A phenylalanine stands out on one strand of the target, an ABM domain-containing protein from Pseudomonas, at a site formed by that strand and the helical surface beside it. The binder is a nanobody. Nothing here is measured in the laboratory: structures and binding effects alike are computational predictions.

Target sequence: MLQKKVVGTLEVLISSIKDLSLESSILACLSRLRAARGCLEYRFTRSHEQPDLWILQSQWASEEDMENHMGCRDLTDLIQLLAKFSRALQFSTRNGGGANAL

Starting nanobody: QVQLVESGGGLVQAGDSLRLSCAASGRTRRSYAMGWFRQALGKEREFVAVIDLSDGSTYYTDSVKGRFTISRDNAKNTVYLQMNSLKPEDTAVYYCARSLFPIVGGPIFVGLFPYWGQGTQVTVSS

This is the structural model for those sequences.
């Protein structure tokens, strides 16, 4: 059975960008999130074109690894924190490679 | 790819009951929550009910509390929405959705449900 790379994208529309400690909290959490089983990359970026759009993007060796991660304490705590400062959260996934599941 | 298939919609009169079903098919290893959203004509999709699949906790939007009940079967791949005492305001397309995230306290964000069914129409006439 082929395992496919997957990319998870969490888009965060920040309702207030006055609290600079939120970005620091995200960056500190990323170092812990990167240790997750199957994690190939975890990045935080702020959209240049839309300053209130914050993006957490992760890449995984398999869909199973990504799905197991979604319940972890560090990510759950981060989402709970983001929810306090956000007017919208949007999660999406895509295949990261050319190989397809059978 | 996970497929969600809703059924049970229809045309009913105010005061009637309907039971919606949502079957999840395809490969899935973890499912943290499943729920129902609805979209009335000209309005945004709104949260109706969600069940946390780890502990069975249920959450409802205020306008349906006491009238709607979300439940799951023992196979854990099917959820139901029992809708009692239906009102014309309940008229909408009802969507089943699956979250990859546990339900945390606070608002239910539509965007945290990456998997959706095609929807089933519920129409409640007076």
């Amino acid at each position: 059975m082929l395992q496919k790379k997957v990319v998870g994208t969490l888009e965060v529309l920040i309702s207030s960008i006055k609290d600079l400690s939120l970005e620091s909290s995200i960056l500190a959490c990323l170092s812990r999130l990167r240790a997750a089983r199957g994690c190939l990359e975890y990045r935080f970026t702020r959209s240049h074109e839309q300053p209130d759009l914050w993006i957490l993007q992760s890449q995984w060796a398999s869909e199973e690894d990504m799905e197991n991660h979604m319940g972890c304490r560090d990510l759950t705590d981060l989402i709970q924190l983001l929810a306090k400062f956000s007017r919208a959260l949007q999660f999406s996934t895509r295949n990261g490679g050319g190989a397809n599941a059978l | 790819q996970v497929q969600l298939v809703e059924s049970g919609g229809g045309l009913v009169q105010a005061g009637d009951s309907l039971r919606l079903s949502c079957a999840a098919s395809g490969r899935t290893r973890r499912s943290y929550a499943m729920g129902w959203f609805r979209q009335a004509l000209g309005k945004e999709r709104e949260f109706v009910a969600v069940i946390d699949l780890s502990d069975g906790s249920t959450y409802y939007t205020d306008s349906v509390k006491g009238r709607f009940t979300i439940s799951r079967d023992n196979a854990k791949n099917t959820v139901y929405l029992q809708m009692n005492s239906l009102k014309p305001e309940d008229t909408a397309v009802y969507y089943c959705a699956r979250s990859l995230f546990p339900i945390v306290g606070g608002p239910i964000f539509v965007g945290l449900f990456p998997y959706w069914g095609q929807g089933t129409q519920v129409t409640v006439s007076s």

Residues are numbered sequentially along each chain, not by an antibody scheme. At the outset, the binder's CDR1 loop meets the target's helical surface around Glu67 and Asn68, while CDR3 reaches across to the strand and its phenylalanine, Phe91. Each variant is made from, and compared with, the best design so far, called the baseline. All substitutions are in the binder.

Q: Leu100 in CDR3 rests against the target's Glu67, Met70 and Phe91. Arg29 in CDR1 grazes Glu67, and Tyr115 in CDR3 grazes Glu63 and Glu67. What do Arg29→Asn, Leu100→Lys and Tyr115→Asn do together?

A: The variant is predicted to bind worse and is set aside. Lys100 forms a salt bridge with Glu67 but gives up leucine's packing. Asn29 still grazes Glu67, Asn115 has no lasting contact, and the binder's Tyr32 loses a hydrogen bond to the target's Asn68 backbone. The charge pair may not repay the lost nonpolar contact, though no substitution is isolated.

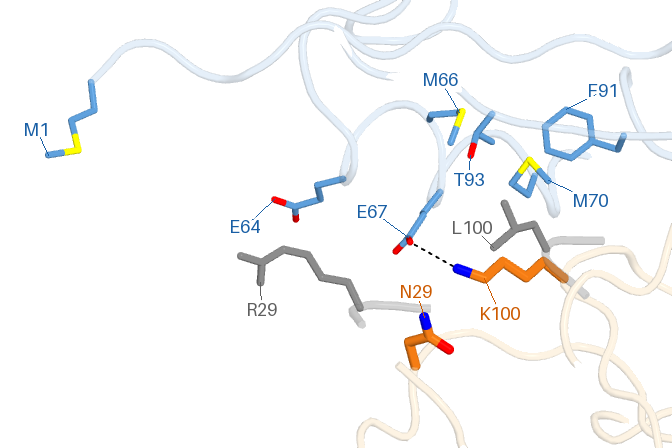
Leu100→Lys and Arg29→Asn, with old side chains in gray, new ones in orange, and target residues including Glu67, Met70 and Phe91 in blue. These views use one predicted model apiece and draw its polar contacts as dashes; the text goes by what most predictions agree on, which may be fewer bonds.

Q: Pro114 in CDR3 only brushes the target's Phe91. How does Pro114→Asp fare?

A: It is predicted to boost binding and enters the baseline. Asp114 has no stable target contact, the binder's Tyr32 loses its hydrogen bond to the Glu67 backbone, and Leu100 comes off Phe91. These contacts do not explain the gain; perhaps removing proline's constraint lets the loop settle differently.

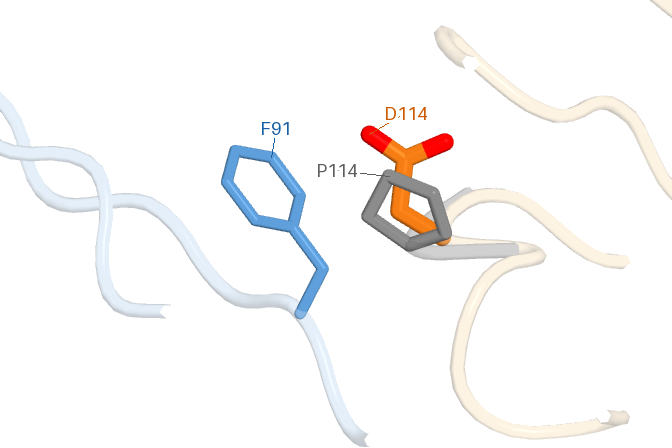
Pro114→Asp beside the target's Phe91.

Q: Phe109 in CDR3 lies against the target's Ala83, Arg87, Ala88 and Leu89. What follows from Phe109→Tyr?

A: Predicted affinity is lower, so phenylalanine stays. Tyr109 keeps contact with Ala83 and Leu89 but leaves Arg87 and Ala88. The added hydroxyl is probably awkward to accommodate on this largely nonpolar patch.

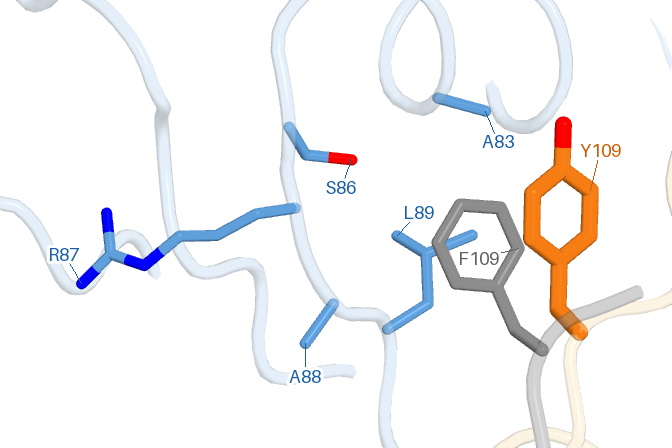
Phe109→Tyr with the target's Ala83, Arg87, Ala88 and Leu89.

Q: Gly111 in CDR3 makes a backbone-to-backbone hydrogen bond with the target's Phe91. What is the effect of Gly111→Ser?

A: The variant is a far poorer predicted binder, and glycine is kept. Ser111 bonds instead to the target's Leu89 backbone and leans on Gln90, while the binder's Phe109 loses Ala83. Glycine, having no side chain, likely permits a close approach or backbone shape that even serine disturbs.

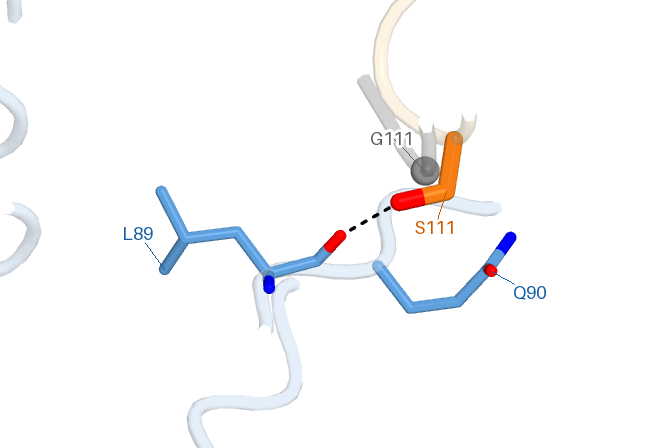
Gly111→Ser near the target's Leu89 and Gln90.

Q: In the current baseline, Arg29 forms a salt bridge with the target's Glu63. Val104 in CDR3 touches Thr76, Ile79 and Gln80, its backbone bonding to Gln80, and Phe109 covers the patch around Ala88. What comes of Arg29→Ser, Val104→Ile and Phe109→Tyr?

A: Together they are predicted to diminish binding and are dropped. Ser29 touches and hydrogen-bonds to Glu67, Ile104 retains only packing against Ile79 and Gln80, and the binder's Pro102 gains Thr76. Tyr109 again holds just Ala83 and Leu89. Since the tyrosine is unfavorable alone, it could account for the result.

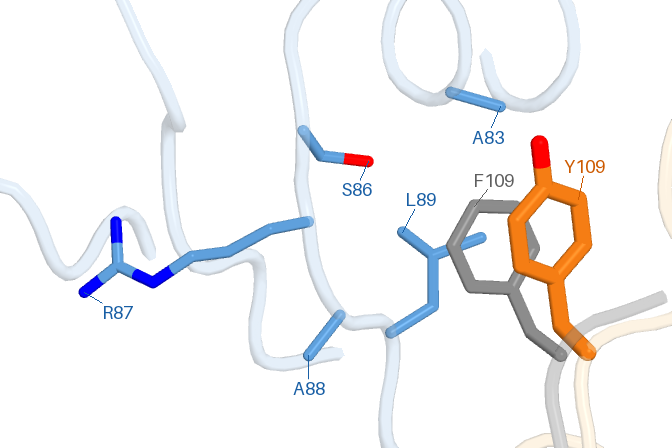
Phe109→Tyr in this variant, beside the target's Ala83 and Ser86 through Leu89.

Q: Arg30 in CDR1 skims the target's Glu67 and Asn68, Val104 sits on Thr76, Ile79 and Gln80, and Gly111 pairs with Phe91. How do Arg30→Asn, Val104→His and Gly111→Ile compare with the baseline?

A: Predicted affinity is far lower, and the baseline stands. The nanobody cannot be placed reliably, so no new contacts can be read. Given the serine result, a branched side chain at position 111 is a likely cause, although the other substitutions may contribute.

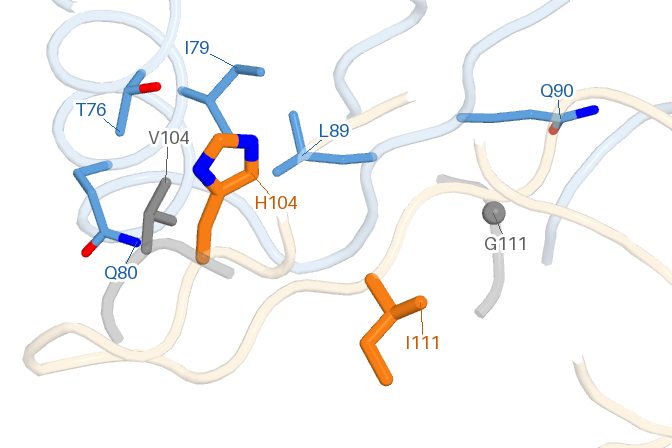
Val104→His and Gly111→Ile with the target's Thr76, Ile79, Gln80, Leu89 and Gln90.

Q: Arg29 pairs with the target's Glu63, Phe109 spans Ala83 and Arg87 through Leu89, and Asp114 has no regular partner. What happens with Arg29→Asn, Phe109→Asp and Asp114→Trp?

A: This variant is predicted to bind much worse and is discarded. Its position on the target is uncertain. Putting a carboxylate on a nonpolar patch is plausibly costly, because charged groups resist leaving water, but that effect cannot be separated from the others.

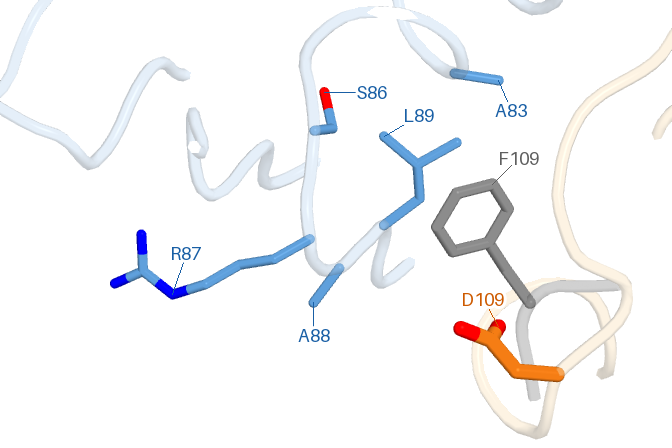
Phe109→Asp, with the variant superimposed on the baseline's pose, near the target's Ala83 and Ser86 through Leu89.

Q: Tyr32 in CDR1 covers the target's Met70 and Gly71, Phe101 in CDR3 nestles among Met70, Ile79 and Phe91, and Gly111 bonds to Phe91. What about Tyr32→Ser, Phe101→Met and Gly111→Gln?

A: The set is predicted to diminish binding sharply and is not kept. No trustworthy arrangement of the complex emerges. Losing the glycine may be enough, and removing the aromatic rings could add to the cost.

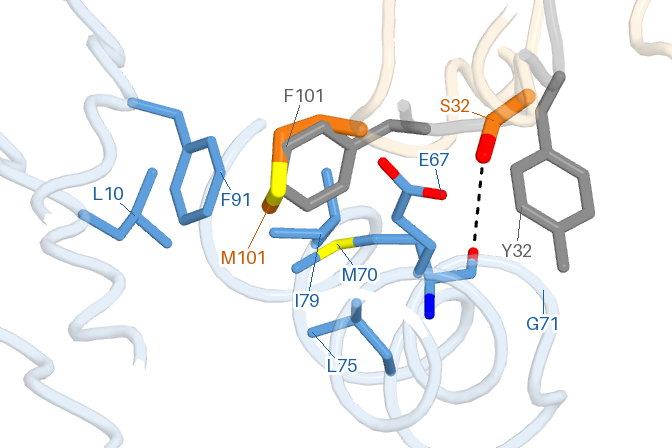
Phe101→Met and Tyr32→Ser among target residues including Met70, Gly71, Ile79 and Phe91.

Q: With Tyr32 lying over the target's Met70 and Gly71, what does Tyr32→Lys do alone?

A: Predicted affinity is about the same, and the baseline keeps tyrosine. Lys32 only just reaches Gly71, and the binder's Pro102 loses its contact there. The ring's packing apparently contributes little, or lysine compensates in a way the contacts do not show.

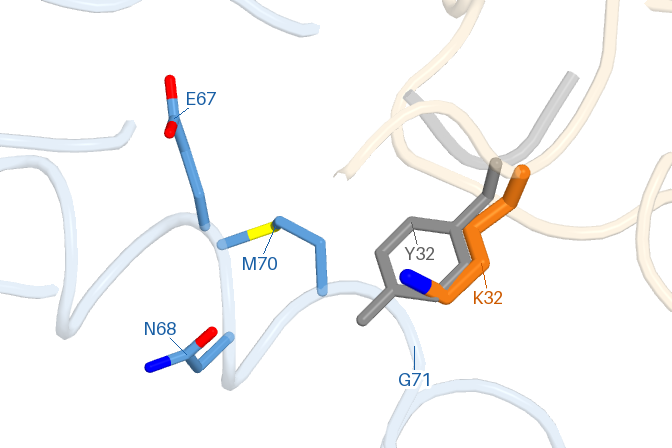
Tyr32→Lys beside the target's Glu67, Asn68, Met70 and Gly71.

Q: Tyr32 meets the target's Met70 and Gly71, Val104 meets Thr76, Ile79 and Gln80, and Phe109 meets the Ala88 patch. How does combining Tyr32→Lys, Val104→Pro and Phe109→Tyr turn out?

A: The result is a much poorer predicted binder, leaving the baseline unchanged. Lys32 grazes Gly71, which the binder's Pro102 again leaves. Tyr109 touches Ala83, Ala88 and Leu89 and bonds to the Ala83 backbone. Pro104 touches only Gln80, without the hydrogen bond. Lysine alone is neutral and tyrosine alone costs less, so suspicion falls on proline, which stiffens the loop and loses Ile79, though the substitutions may also interact.

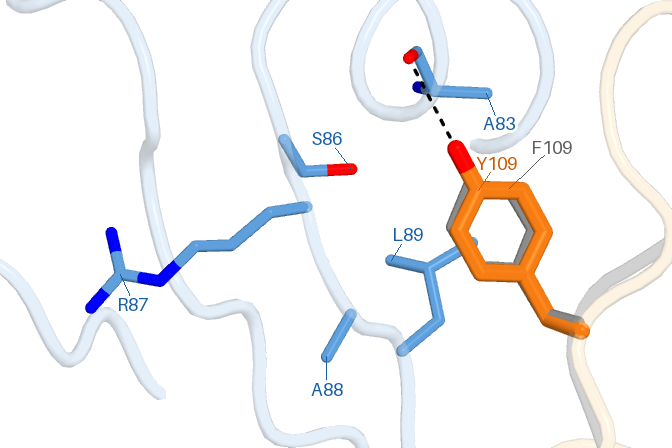
Phe109→Tyr in this combination, with target residues including Ala83, Ala88 and Leu89.

Q: Phe101 contacts the target's Met70, Ile79 and Phe91. Where does Phe101→Val lead?

A: The variant is predicted to bind worse, so Phe101 remains. Val101 keeps Met70 and Ile79 but misses Phe91. Elsewhere in the binder, Leu100 trades Glu67 for Phe91, Pro102 gains Thr76, and Tyr32 regains its bond to the Glu67 backbone. These adjustments seem unable to replace a ring large enough to bridge helix and strand.

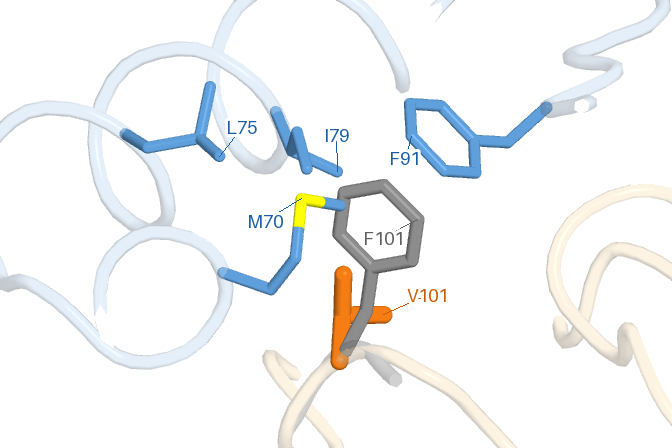
Phe101→Val amid the target's Met70, Leu75, Ile79 and Phe91.

Q: Arg29 has its salt bridge to the target's Glu63, Pro102 in CDR3 rests on Gly71, and Phe109 occupies the Ala88 patch. What results from Arg29→Tyr, Pro102→Trp and Phe109→Leu?

A: Much lower predicted affinity rules this variant out. There is no dependable model of its contacts. The missing charge, tryptophan's bulk and the loss of the flat ring at position 109 are all possible causes.

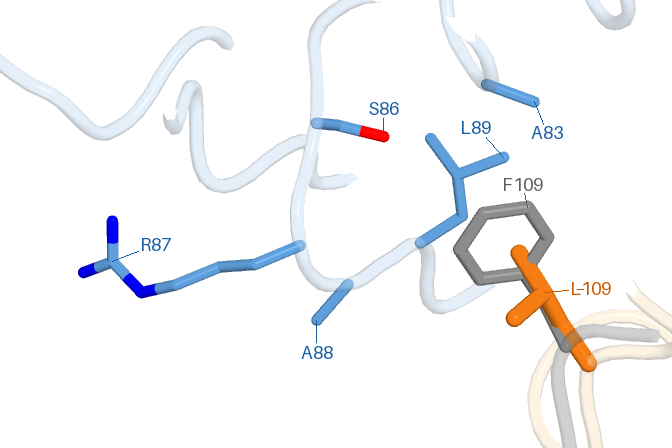
Phe109→Leu next to the target's Ala83 and Ser86 through Leu89.

Q: Leu100 leans on the target's Glu67 and Met70, Phe101 on Met70, Ile79 and Phe91, and Gly111 bonds to the Phe91 backbone. How do Leu100→Phe, Phe101→Ser and Gly111→Thr fare?

A: They are predicted to diminish binding greatly, and none is retained. The binding geometry is unresolved. Positions 101 and 111 are each sensitive when changed alone, which suggests an explanation and leaves the effect of Phe100 unknown.

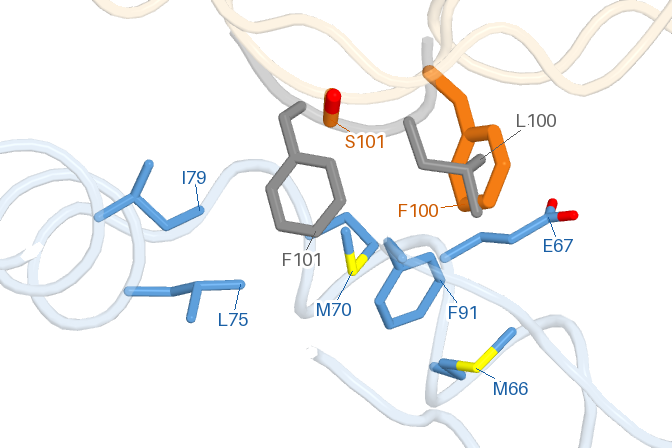
Leu100→Phe and Phe101→Ser with target residues including Glu67, Met70, Ile79 and Phe91.

Q: Pro102 touches the target's Gly71, Val104 touches Thr76, Ile79 and Gln80 with a backbone bond to Gln80, and neighboring Gly105 has no consistent contact. What do Pro102→Arg, Val104→Ile and Gly105→Asn bring?

A: This variant is predicted to bind better and becomes the baseline, retaining Asp114. Arg102 reaches both Gly71 and Thr76, Ile104 lies against Ile79 and Gln80, and the backbone bond to Gln80 now comes from Asn105. The binder's Tyr32 also recovers its bond to the Glu67 backbone. The loop may fit the helical surface more closely, but the credit belongs to the set.

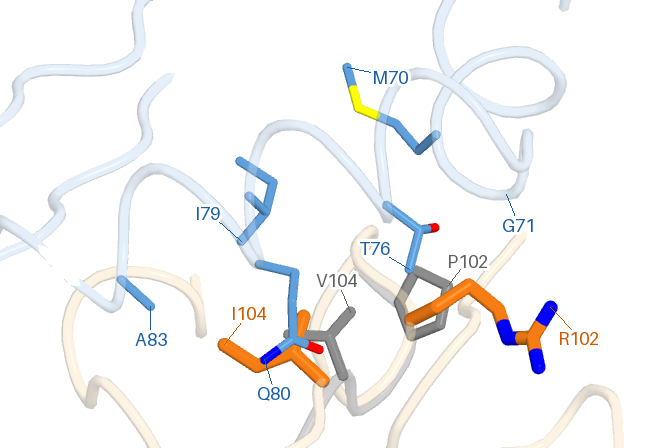
Val104→Ile and Pro102→Arg along target residues including Gly71, Thr76, Ile79 and Gln80.

Q: Arg30 now presses against the target's Glu67, bonds to it through its own backbone, and hydrogen-bonds to Asn68. In CDR3, Gly106 brushes Gln80 and Pro107 has no settled contact. What is the effect of Arg30→Gly, Gly106→Asn and Pro107→Gln?

A: They yield a poorer predicted binder and are left behind. Gly30 and Asn106 make no lasting contact, and Gln107 grazes Ala83. The binder's Ile104 gains Thr76, but Tyr32 and Asn105 lose their hydrogen bonds to the target. Either the lost arginine contacts or a reshaped glycine-proline segment could be responsible.

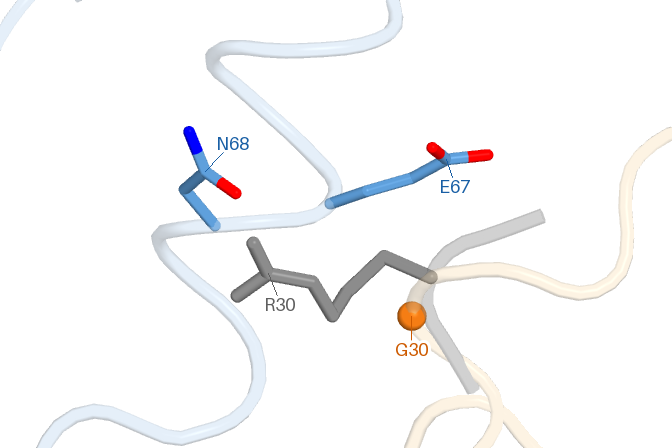
Arg30→Gly near the target's Glu67 and Asn68.

Q: Starting from the same contacts with the target's Glu67 and Asn68, what does Arg30→Gly do by itself?

A: Predicted binding is essentially unchanged, and Arg30 stays. Gly30 merely skims Glu67, while the binder's Arg27 gains packing and a salt bridge with the target's Glu63, possibly compensating. This points to Gly106→Asn, Pro107→Gln or both as the likelier source of the previous loss.

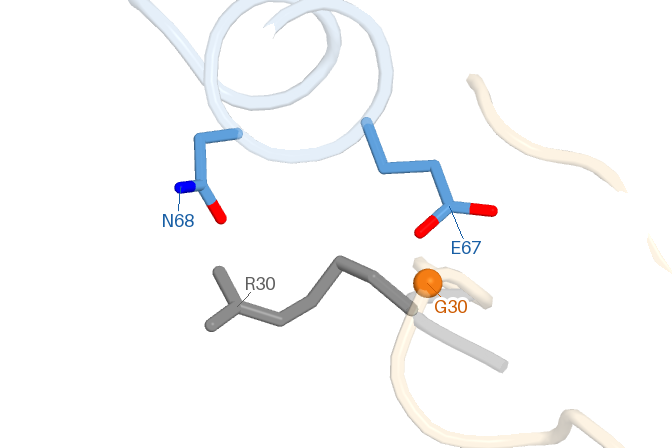
Arg30→Gly alone, with the target's Glu67 and Asn68.

Q: The Asn105 backbone bonds to the target's Gln80, Phe109 covers Ala83, Ala88 and Leu89, and Gly111 pairs with Phe91. What follows from Asn105→Glu, Phe109→Leu and Gly111→Leu?

A: The variant is predicted to bind far worse, so the baseline holds. No convincing placement on the target is found. The result matches every other replacement of Gly111, making that substitution the leading suspect without clearing the others.

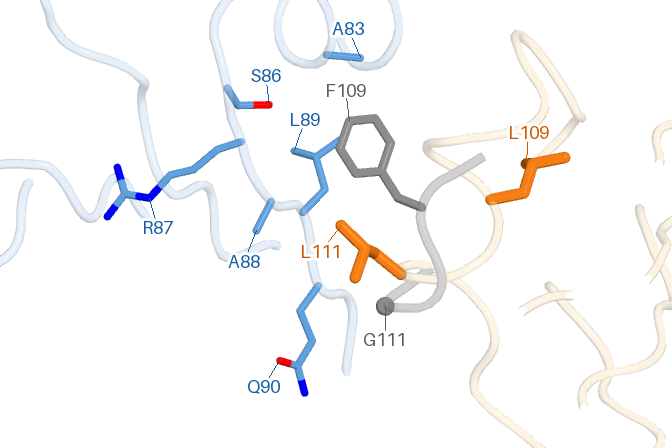
Gly111→Leu and Phe109→Leu beside the target's Ala83 and Ser86 through Gln90.

The best design overall carries Pro102→Arg, Val104→Ile, Gly105→Asn and Pro114→Asp. It is predicted to bind far better than the starting nanobody, and its interface is modelled with confidence.

Final sequence: QVQLVESGGGLVQAGDSLRLSCAASGRTRRSYAMGWFRQALGKEREFVAVIDLSDGSTYYTDSVKGRFTISRDNAKNTVYLQMNSLKPEDTAVYYCARSLFRIINGPIFVGLFDYWGQGTQVTVSS

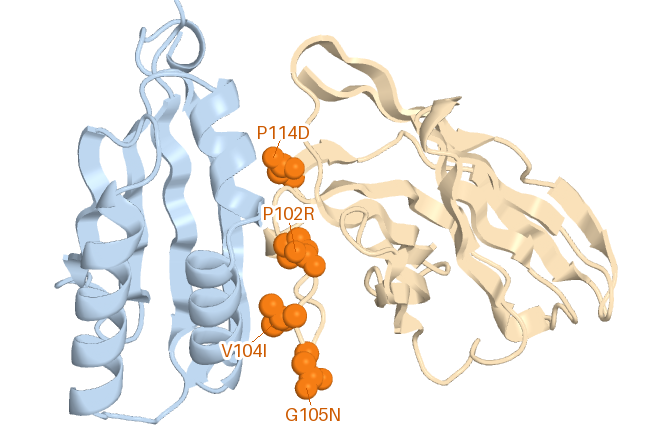
The whole final complex, with the target in pale blue, the binder in pale orange and side chains that differ from the start as orange spheres.

Against this target, the predictions favor a CDR3 that joins nonpolar packing to backbone hydrogen bonding. The clearest preference is for glycine at binder position 111, paired with the target's Phe91 backbone. Phenylalanine is favored at position 101, among the target's Met70, Leu75, Ile79 and Phe91, and at position 109, over Ala83, Ala88 and Leu89. The binder's Leu100 and Leu112 add packing against Met70 and Leu89 respectively, though neither is tested alone.

Along the target's helical surface from Gly71 to Gln80, the predictions favor the binder's Arg102, Ile104 and Asn105 as a group, probably with Gly106 and Pro107 left intact. They also prefer aspartate to proline at position 114, while CDR1 positions 30 and 32 tolerate the single substitutions tried. They argue against adding a side chain at 111, shrinking the ring at 101 or adding polarity at 109 and, less certainly, against lysine at 100 or proline at 104.